The target is a STAS domain-containing protein from Microbispora, with the sequence: MRLVNPAGGHCGVLYTDTYLSVRWSPADSSVIIEGEVDVSNSAALATALAEARSEGSEITVDTAALRFIDLAGLRALLAPASPAAGDAVRLRNVPPYLRRLLEMLDE

The starting binder is a nanobody, numbered sequentially along its chain: EVQLVESGGGLVQPGGSLTLSCAASGFTSDIIRMAWYRQAPGKKRELVAYISSSGNASYMKSVKGRFTISRDNAKNSVYLQMNSLRAEDTAVYYCAAEDLYAEEPYWGQGTLVTVSS

The two are predicted to dock like this:
Amino acid sequence: MRLVNPAGGHCGVLYTDTYLSVRWSPADSSVIIEGEVDVSNSAALATALAEARSEGSEITVDTAALRFIDLAGLRALLAPASPAAGDAVRLRNVPPYLRRLLEMLDE
Amino acid sequence: EVQLVESGGGLVQPGGSLTLSCAASGFTSDIIRMAWYRQAPGKKRELVAYISSSGNASYMKSVKGRFTISRDNAKNSVYLQMNSLRAEDTAVYYCAAEDLYAEEPYWGQGTLVTVSS
């Protein structure tokens, strides 16, 4: 059930499916990702993040409850919303497995 | 205590197939994924494939299309089907269980796979 415009800060749901919840937290000015990202929902994740960035130059993404992400999903998570934005997504509460995956994308 | 026991390693010819199994016990609800790693002599241990509790899998480029990871949550077991094996797949293969909170995976003892004519 989608209820609210994310910029309005009310409900905050940006995307949901059986495996993945992406929501905006106005209190933390951050996107909270919960569950599993794979090829079936990575494009939707990218769209949700682009919507969350519509007013600002950078966003913070809380990954504490991100239980699984494949490499394509991780590229979608880190991609800038537009070339003009220039800023990387800031990740918060990164679990150890995700840190290991970030190293693999690297650099 | 989390315990992981690998089996199924052995000697196989190039182009052959092998199935590795990993039986897990002592799991808590915080174990969020299972993985296979491998380590060839003189090389760093590298991730091969991983799978979530819901069955979503991901593969490193070198094995994609040849290896399949699968999981039986009722048996707390994970499997690696290895097809079209090559000499460079020779390694000790380790089962790993990953916890959101722990800095390191829980590791099995390893099982040796040798691909040689």
């Amino acid at each position: 059930m989608r209820l609210v415009n994310p910029a309005g800060g009310h409900c905050g749901v940006l995307y949901t499916d059986t495996y993945l919840s992406v929501r905006w937290s106005p209190a933390d000015s951050s996107v909270i990702i919960e569950g599993e990202v794979d090829v079936s929902n990575s494009a939707a994740l990218a769209t949700a993040l682009a919507e969350a960035r519509s007013e600002g130059s950078e966003i913070t993404v809380d990954t504490a409850a991100l239980r699984f992400i494949d490499l394509a999903g991780l590229r979608a998570l880190l991609a800038p919303a537009s070339p003009a934005a220039g800023d990387a997504v800031r990740l918060r509460n990164v679990p150890p497995y995700l840190r290991r995956l970030l190293e693999m994308l690297d650099e | 205590e989390v315990q992981l026991v690998e089996s199924g390693g052995g000697l196989v010819q190039p182009g052959g197939s092998l199935t590795l199994s990993c039986a897990a016990s002592g799991f808590t609800s915080d174990i969020i994924r299972m993985a296979w790693y491998r380590q060839a002599p003189g090389k760093k241990r590298e991730l091969v494939a991983y799978i979530s509790s819901s069955g979503n899998a991901s593969y490193m480029k070198s094995v994609k299309g040849r290896f399949t990871i699968s999981r039986d949550n009722a048996k707390n077991s994970v499997y690696l089907q290895m097809n079209s094996l090559r000499a460079e797949d020779t390694a000790v293969y380790y089962c790993a269980a990953e916890d959101l909170y722990a800095e390191e995976p829980y590791w099995g003892q390893g099982t040796l796979v040798t691909v040689s004519s």

All structures and changes in binding described here are computed predictions, not measurements.

The first round makes Ser52Ile in the binder's CDR2. The starting design is the incumbent, the best so far, but has no reliable pose from which to read contacts. Does the mutation undermine its predicted binding?

Yes, it does. The variant cannot be placed reliably either, so no contact explains the loss.

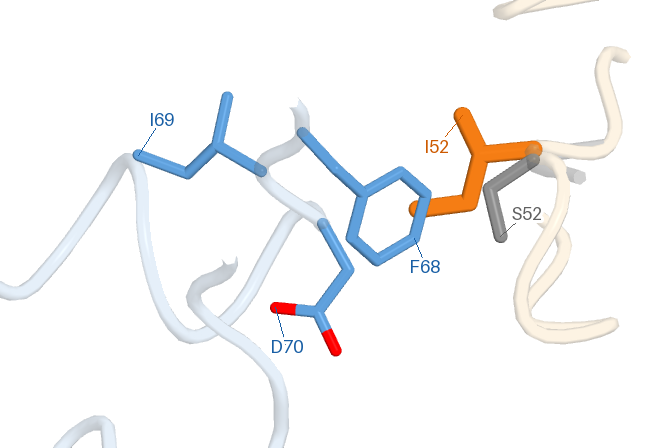
Ser52Ile near target Phe68, Ile69 and Asp70, with the old binder laid onto the new pose (old side chain gray, new orange, target blue). In every panel, a dashed line is a polar contact in that particular model; the description keeps to bonds found in a majority of the models.

Asn56Tyr/Glu98Gln/Leu100Glu alters the binder's CDR2 and CDR3, again with no starting contacts to consult. Is predicted binding tightened or loosened?

Loosened, by the look of it. The pose remains uncertain, and the effects of the three mutations cannot be separated.

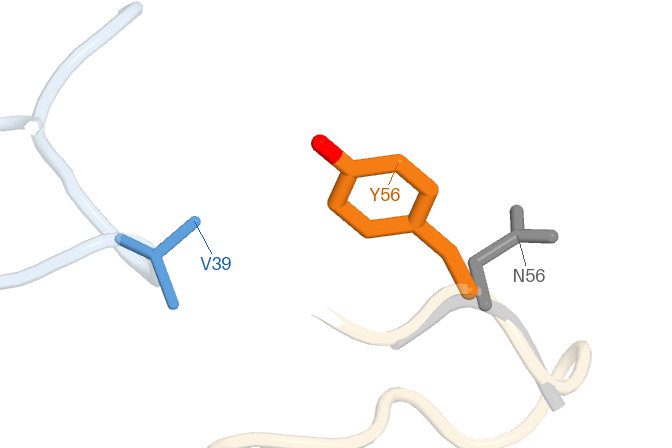
Asn56Tyr near target Val39, with the old binder laid onto the new pose.

Ala57Val/Ala102Ile/Pro105Asp enlarges two binder alanines and replaces a CDR3 proline with an acid, all at positions without known partners. What happens to predicted binding?

It likely goes down. No dependable pose emerges to show why, and the starting design stays.

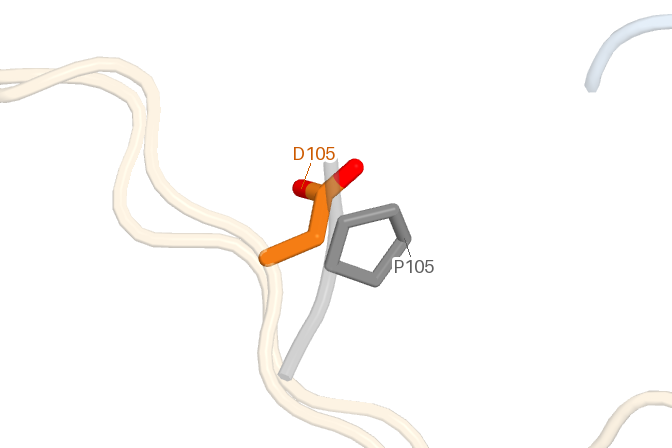
Pro105Asp, with the old binder laid onto the new pose and no target residue near enough to draw.

Ser58Ala removes a hydroxyl from a CDR2 residue whose contacts are also unknown. Is the variant predicted to be a stronger binder than the incumbent, or a weaker one?

A stronger binder, and it becomes the incumbent. A well-defined pose appears, with Ala58 resting against target Asp70. A methyl group may suit this spot because it is easier to strip of water than a hydroxyl.

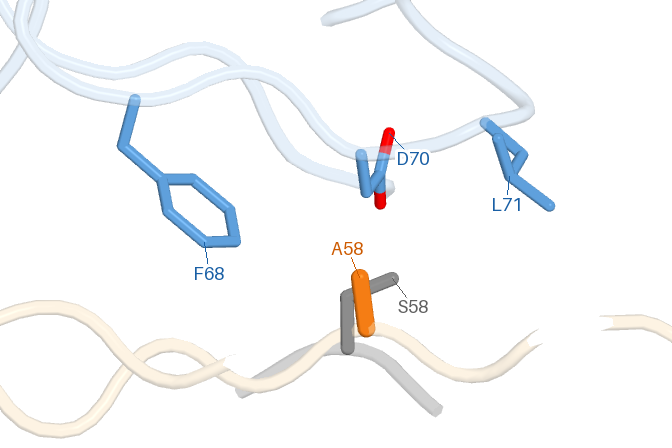
Ser58Ala beside target Phe68, Asp70 and Leu71.

In this pose, binder Pro105 lies against target Arg100. Is Pro105Tyr expected to undermine what the incumbent does well?

Yes, severely. The binder no longer settles into a clear pose. Proline's compact ring restricts the backbone and may hold CDR3 in a shape that a bulky tyrosine cannot maintain.

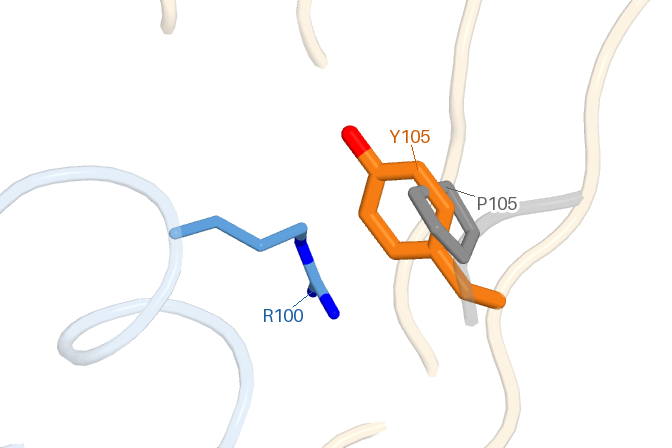
Pro105Tyr near target Arg100, with the variant laid onto the earlier pose.

Binder Ser52 hydrogen-bonds to target Glu36 and touches target Phe68. With Ser52Met, is modelled binding tightened or loosened?

Loosened greatly, it appears, and the pose becomes uncertain. Methionine, like isoleucine earlier, is larger and lacks the hydroxyl, which suggests that this site needs a small hydrogen-bond donor.

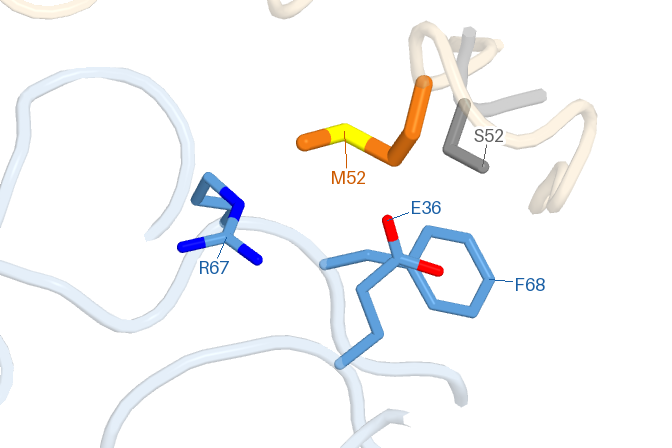
Ser52Met beside target Glu36, Arg67 and Phe68.

Binder Asn56 hydrogen-bonds to the target's Glu36 and Asp38 and lies against its Phe68. What happens to predicted binding in the Asn56Arg variant?

It likely goes up, and the mutation is carried forward. Arg56 forms salt bridges with both acids, keeps the Phe68 contact, reaches target Tyr19 and hydrogen-bonds to target Ser40. Elsewhere, binder Met60 meets target Met104. A long, positive side chain plausibly complements this acidic patch better than a short amide.

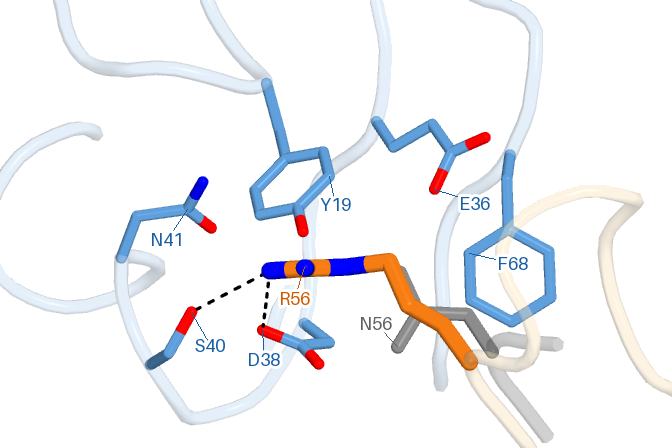
Asn56Arg among target Tyr19, Glu36, Asp38, Ser40 and Phe68.

In CDR1, Ile32 grazes target Arg67 and Tyr97, and Arg33 leans on the same tyrosine. In CDR2, Ser54 hydrogen-bonds to target Glu36. Is Ile32Phe/Arg33Phe/Ser54Glu predicted to bind more strongly or more weakly than the incumbent?

More weakly. Phe33 contacts target Phe68, Tyr97 and Leu101, and binder Leu100 reaches target Arg67, but Phe32 finds no steady partner and binder Met60 leaves target Met104. Glu54 puts a negative charge near target Glu36. That repulsion may outweigh the added packing, though this round does not isolate it.

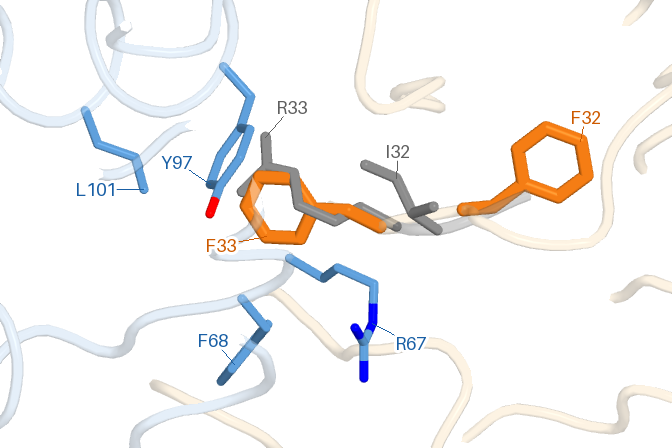
Arg33Phe and Ile32Phe near target Arg67, Phe68, Tyr97 and Leu101.

Binder Arg56 pairs with the target's Glu36 and Asp38 while contacting its Tyr19, Ser40 and Phe68. Does Arg56Tyr undermine the incumbent's predicted binding?

Yes, badly, and no reliable pose remains. Tyrosine offers a ring for the aromatic neighbors but no charge for the acids, so losing the salt bridges is the likely cause.

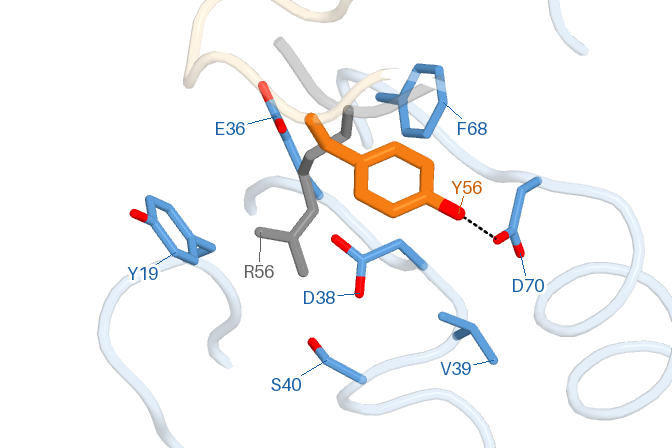
Arg56Tyr near target Tyr19, Glu36, Asp38, Ser40 and Phe68.

Ile32Leu/Ser52Ala/Arg56Gln changes the binder's light contact with target Arg67 and Tyr97, its serine bonded to target Glu36, and its arginine at the acidic patch. Is computed binding tightened or loosened?

Much loosened, by the look of it. The variant has no trustworthy pose. Removing a hydroxyl and a positive charge probably deprives Glu36 of partners, although each mutation's share is unknown.

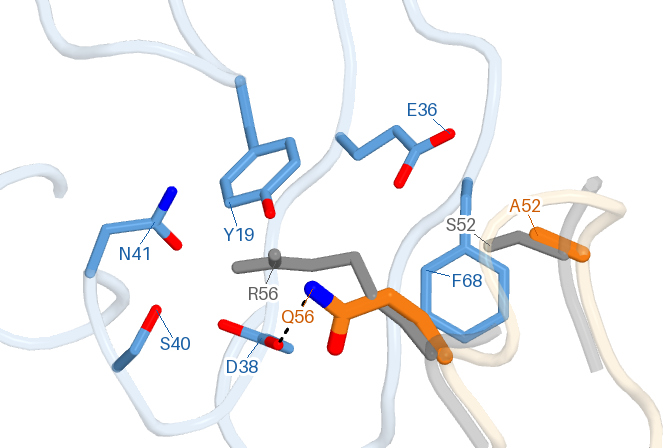
Arg56Gln and Ser52Ala near target Tyr19, Glu36, Asp38 and Phe68.

Binder Ile51, in CDR2, only brushes target Phe68. What happens to predicted binding when Ile51Gly removes its side chain?

It likely stays put, and the incumbent is retained. Gly51 still brushes Phe68, suggesting that the side chain adds little at the interface. Binder Arg56 loses its hydrogen bond to target Ser40 at no evident cost.

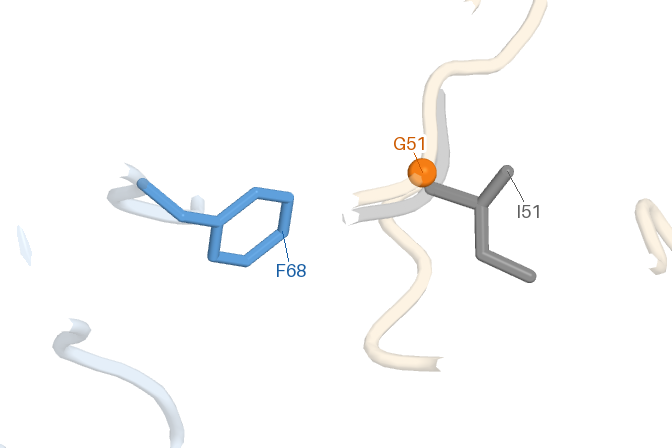
Ile51Gly beside target Phe68.

Binder Glu103, in CDR3, makes a backbone hydrogen bond to target Arg100. Which better describes Glu103Tyr in the predictions: a stronger binder than the incumbent, or a weaker one?

A weaker one. Tyr103 settles against target Pro96, but the backbone bond is gone. The ring may shift the loop, and it also removes a negative charge from beside the target's arginine-bearing helix.

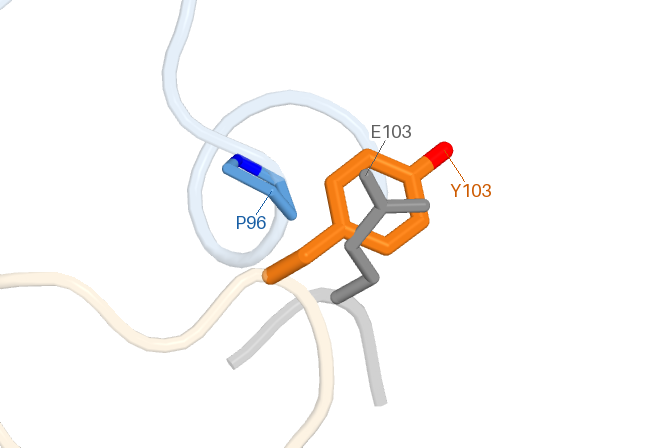
Glu103Tyr beside target Pro96.

Binder Tyr50, in CDR2, nestles against target Phe68 and Leu101 and hydrogen-bonds to the backbone of target Ile69. Is Tyr50Lys expected to undermine the incumbent's binding?

Yes, drastically, leaving the pose unresolved. Tyrosine seems to do two jobs, covering a hydrophobic surface with its ring and bonding through its hydroxyl. Lysine would give up the ring and bring a charge into nonpolar surroundings.

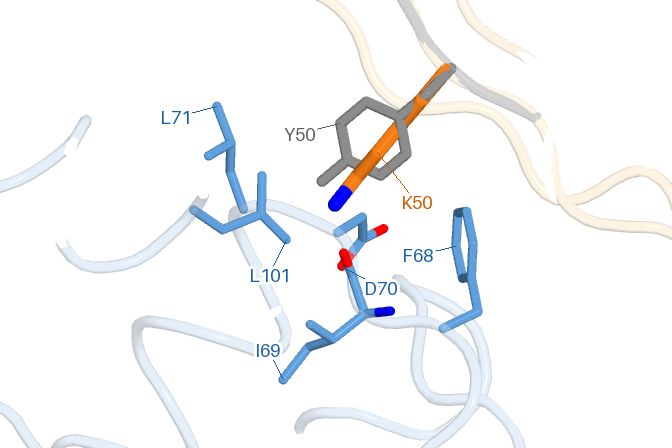
Tyr50Lys near target Phe68, Ile69 and Leu101, with the variant laid onto the earlier pose.

Binder Arg33 touches target Tyr97, binder Arg56 pairs with target Glu36 and Asp38, and binder Glu103 bonds through its backbone to target Arg100. With Arg33Met/Arg56Asn/Glu103Val, is predicted binding tightened or loosened?

Loosened, it seems. Met33 contacts target Phe68 and Tyr97, binder Glu98 also meets Tyr97, and Val103 keeps the backbone bond. Asn56, however, trades the salt bridges for hydrogen bonds. That reverses an earlier gain and is the likeliest cause, though losing the charge at 103 may contribute.

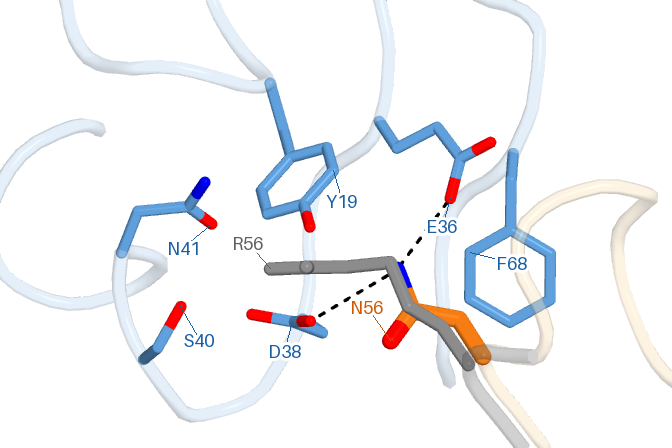
Arg56Asn among target Tyr19, Glu36, Asp38 and Phe68.

Binder Ala57 skims target Phe68, while target Arg100 forms a salt bridge with binder Glu98 and rests against binder Pro105. What happens to modelled binding in Ala57Leu/Glu98Gln/Pro105Phe?

It likely falls steeply, and the binder cannot be placed with confidence. Both the charge pairing and the packing around Arg100 are probably disturbed. The result echoes Pro105Tyr, but cannot be assigned to one mutation.

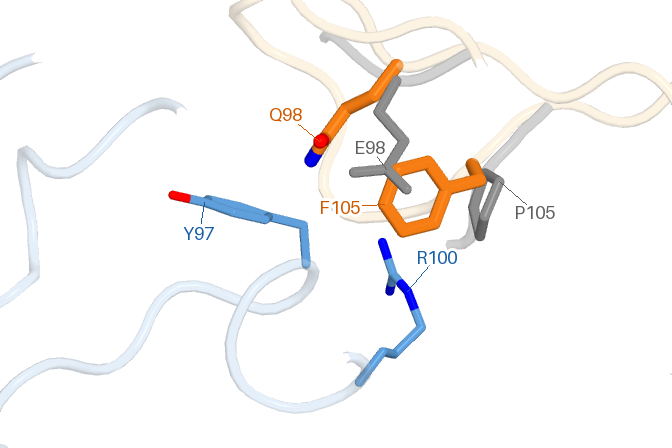
Pro105Phe and Glu98Gln near target Tyr97 and Arg100, with the variant laid onto the earlier pose.

Binder Ser52 and Arg56 both engage target Glu36 and Phe68, and binder Pro105 meets target Arg100. Is Ser52Arg/Arg56Tyr/Pro105Met predicted to be a stronger binder than the incumbent, or a weaker one?

A far weaker one, without a clear pose. Arg56Tyr was already damaging alone, and an arginine at 52 does not rescue this combination, perhaps because it cannot fit where serine did.

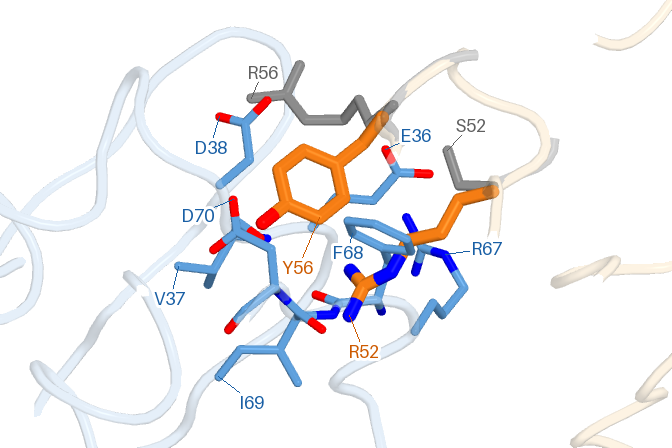
Arg56Tyr and Ser52Arg near target Glu36, Asp38 and Phe68, with the variant laid onto the earlier pose.

Binder Ser53 and Ala57 lightly touch target Glu36 and Phe68, respectively, on either side of the binder's salt-bridging Arg56. Does Ser53Asn/Arg56Lys/Ala57Thr undermine what the incumbent does well?

No, it is predicted to build on it, and all three mutations are kept. Lys56 still lies against target Tyr19, Glu36, Asp38 and Phe68, but forms a salt bridge only with Asp38. Asn53 grazes target Glu36, and Thr57 grazes target Phe68 and Asp70. Keeping the positive charge probably makes the swap tolerable, but these contacts do not explain the gain.

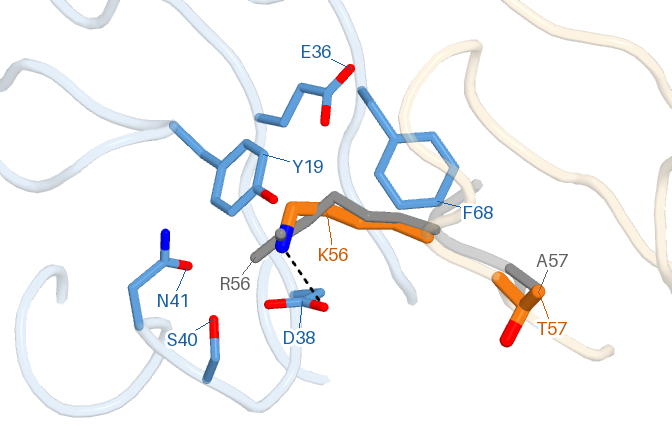
Arg56Lys and Ala57Thr near target Tyr19, Glu36, Asp38 and Phe68.

Binder Ser52 still bonds to target Glu36. Binder Glu103 now touches target Pro96 as well as bonding to target Arg100, which binder Glu104 just reaches. With Ser52Asp/Glu103Asp/Glu104Asp, is predicted binding tightened or loosened?

Sharply loosened, by the look of it, and the pose is no longer dependable. Asp52 would set one acid against another at Glu36, and the shortened CDR3 side chains may add to the loss.

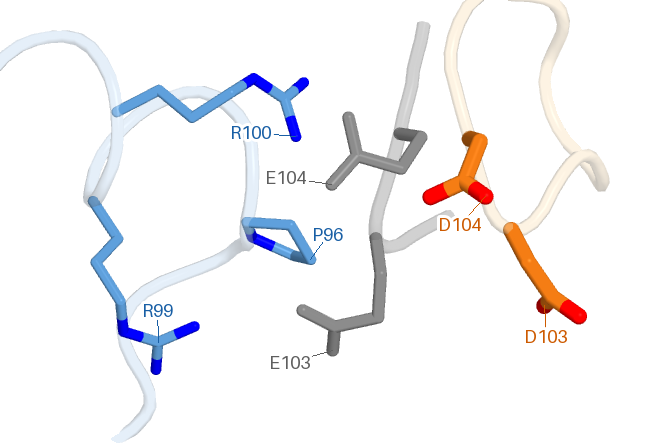
Glu103Asp and Glu104Asp near target Pro96, Arg99 and Arg100, with the variant laid onto the earlier pose.

Binder Arg33 rests against target Tyr97. What happens to predicted binding with Arg33Met alone?

It likely goes up, making this variant the incumbent. Met33 keeps the Tyr97 contact and adds target Phe68. A flexible, uncharged side chain probably suits these aromatic rings better than arginine. The earlier loss with Arg33Met/Arg56Asn/Glu103Val therefore seems to have come from the accompanying mutations.

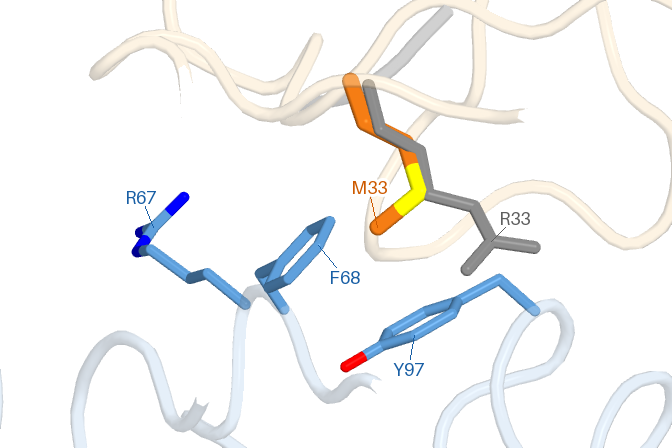
Arg33Met near target Arg67, Phe68 and Tyr97.

The best design overall carries Arg33Met/Ser53Asn/Asn56Lys/Ala57Thr/Ser58Ala. It has a confidently modelled interface and is predicted to bind far better than the starting nanobody. Its sequence is: EVQLVESGGGLVQPGGSLTLSCAASGFTSDIIMMAWYRQAPGKKRELVAYISNSGKTAYMKSVKGRFTISRDNAKNSVYLQMNSLRAEDTAVYYCAAEDLYAEEPYWGQGTLVTVSS

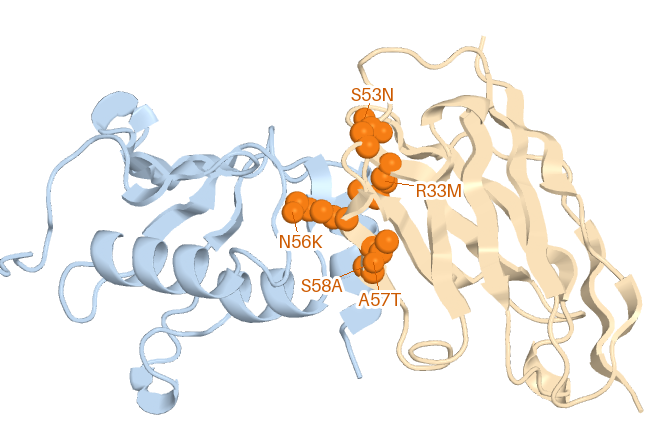
The final complex, with the target pale blue, the binder pale orange and side chains that differ from the start as orange spheres.

The predictions favor a binder that matches three parts of this target. At the acidic patch of target Glu36 and Asp38, they favor lysine or arginine at binder position 56 and small hydrogen-bonding serines at 52 and 54. On the hydrophobic surface of target Phe68, Tyr97 and Leu101, they favor the binder's Tyr50 and Met33, with a small Ala58 nearby against target Asp70. Along the target's basic helix, they favor keeping CDR3 intact: binder Glu98 pairs with target Arg100, binder Glu103 pairs with target Arg99 in the final model, and binder Pro105 lies against Arg100. The binder's framework Leu47 and Met60 also cover target Met104, though neither was varied, and its Ile32 and Leu100 add packing around target Tyr97.

The changes to avoid, on these predictions, are a neutral residue at binder position 56, bulk at 52, lysine at 50, tyrosine at 103 and replacement of Pro105. Acids facing target Glu36 also look unfavorable, although they were tried only alongside other mutations.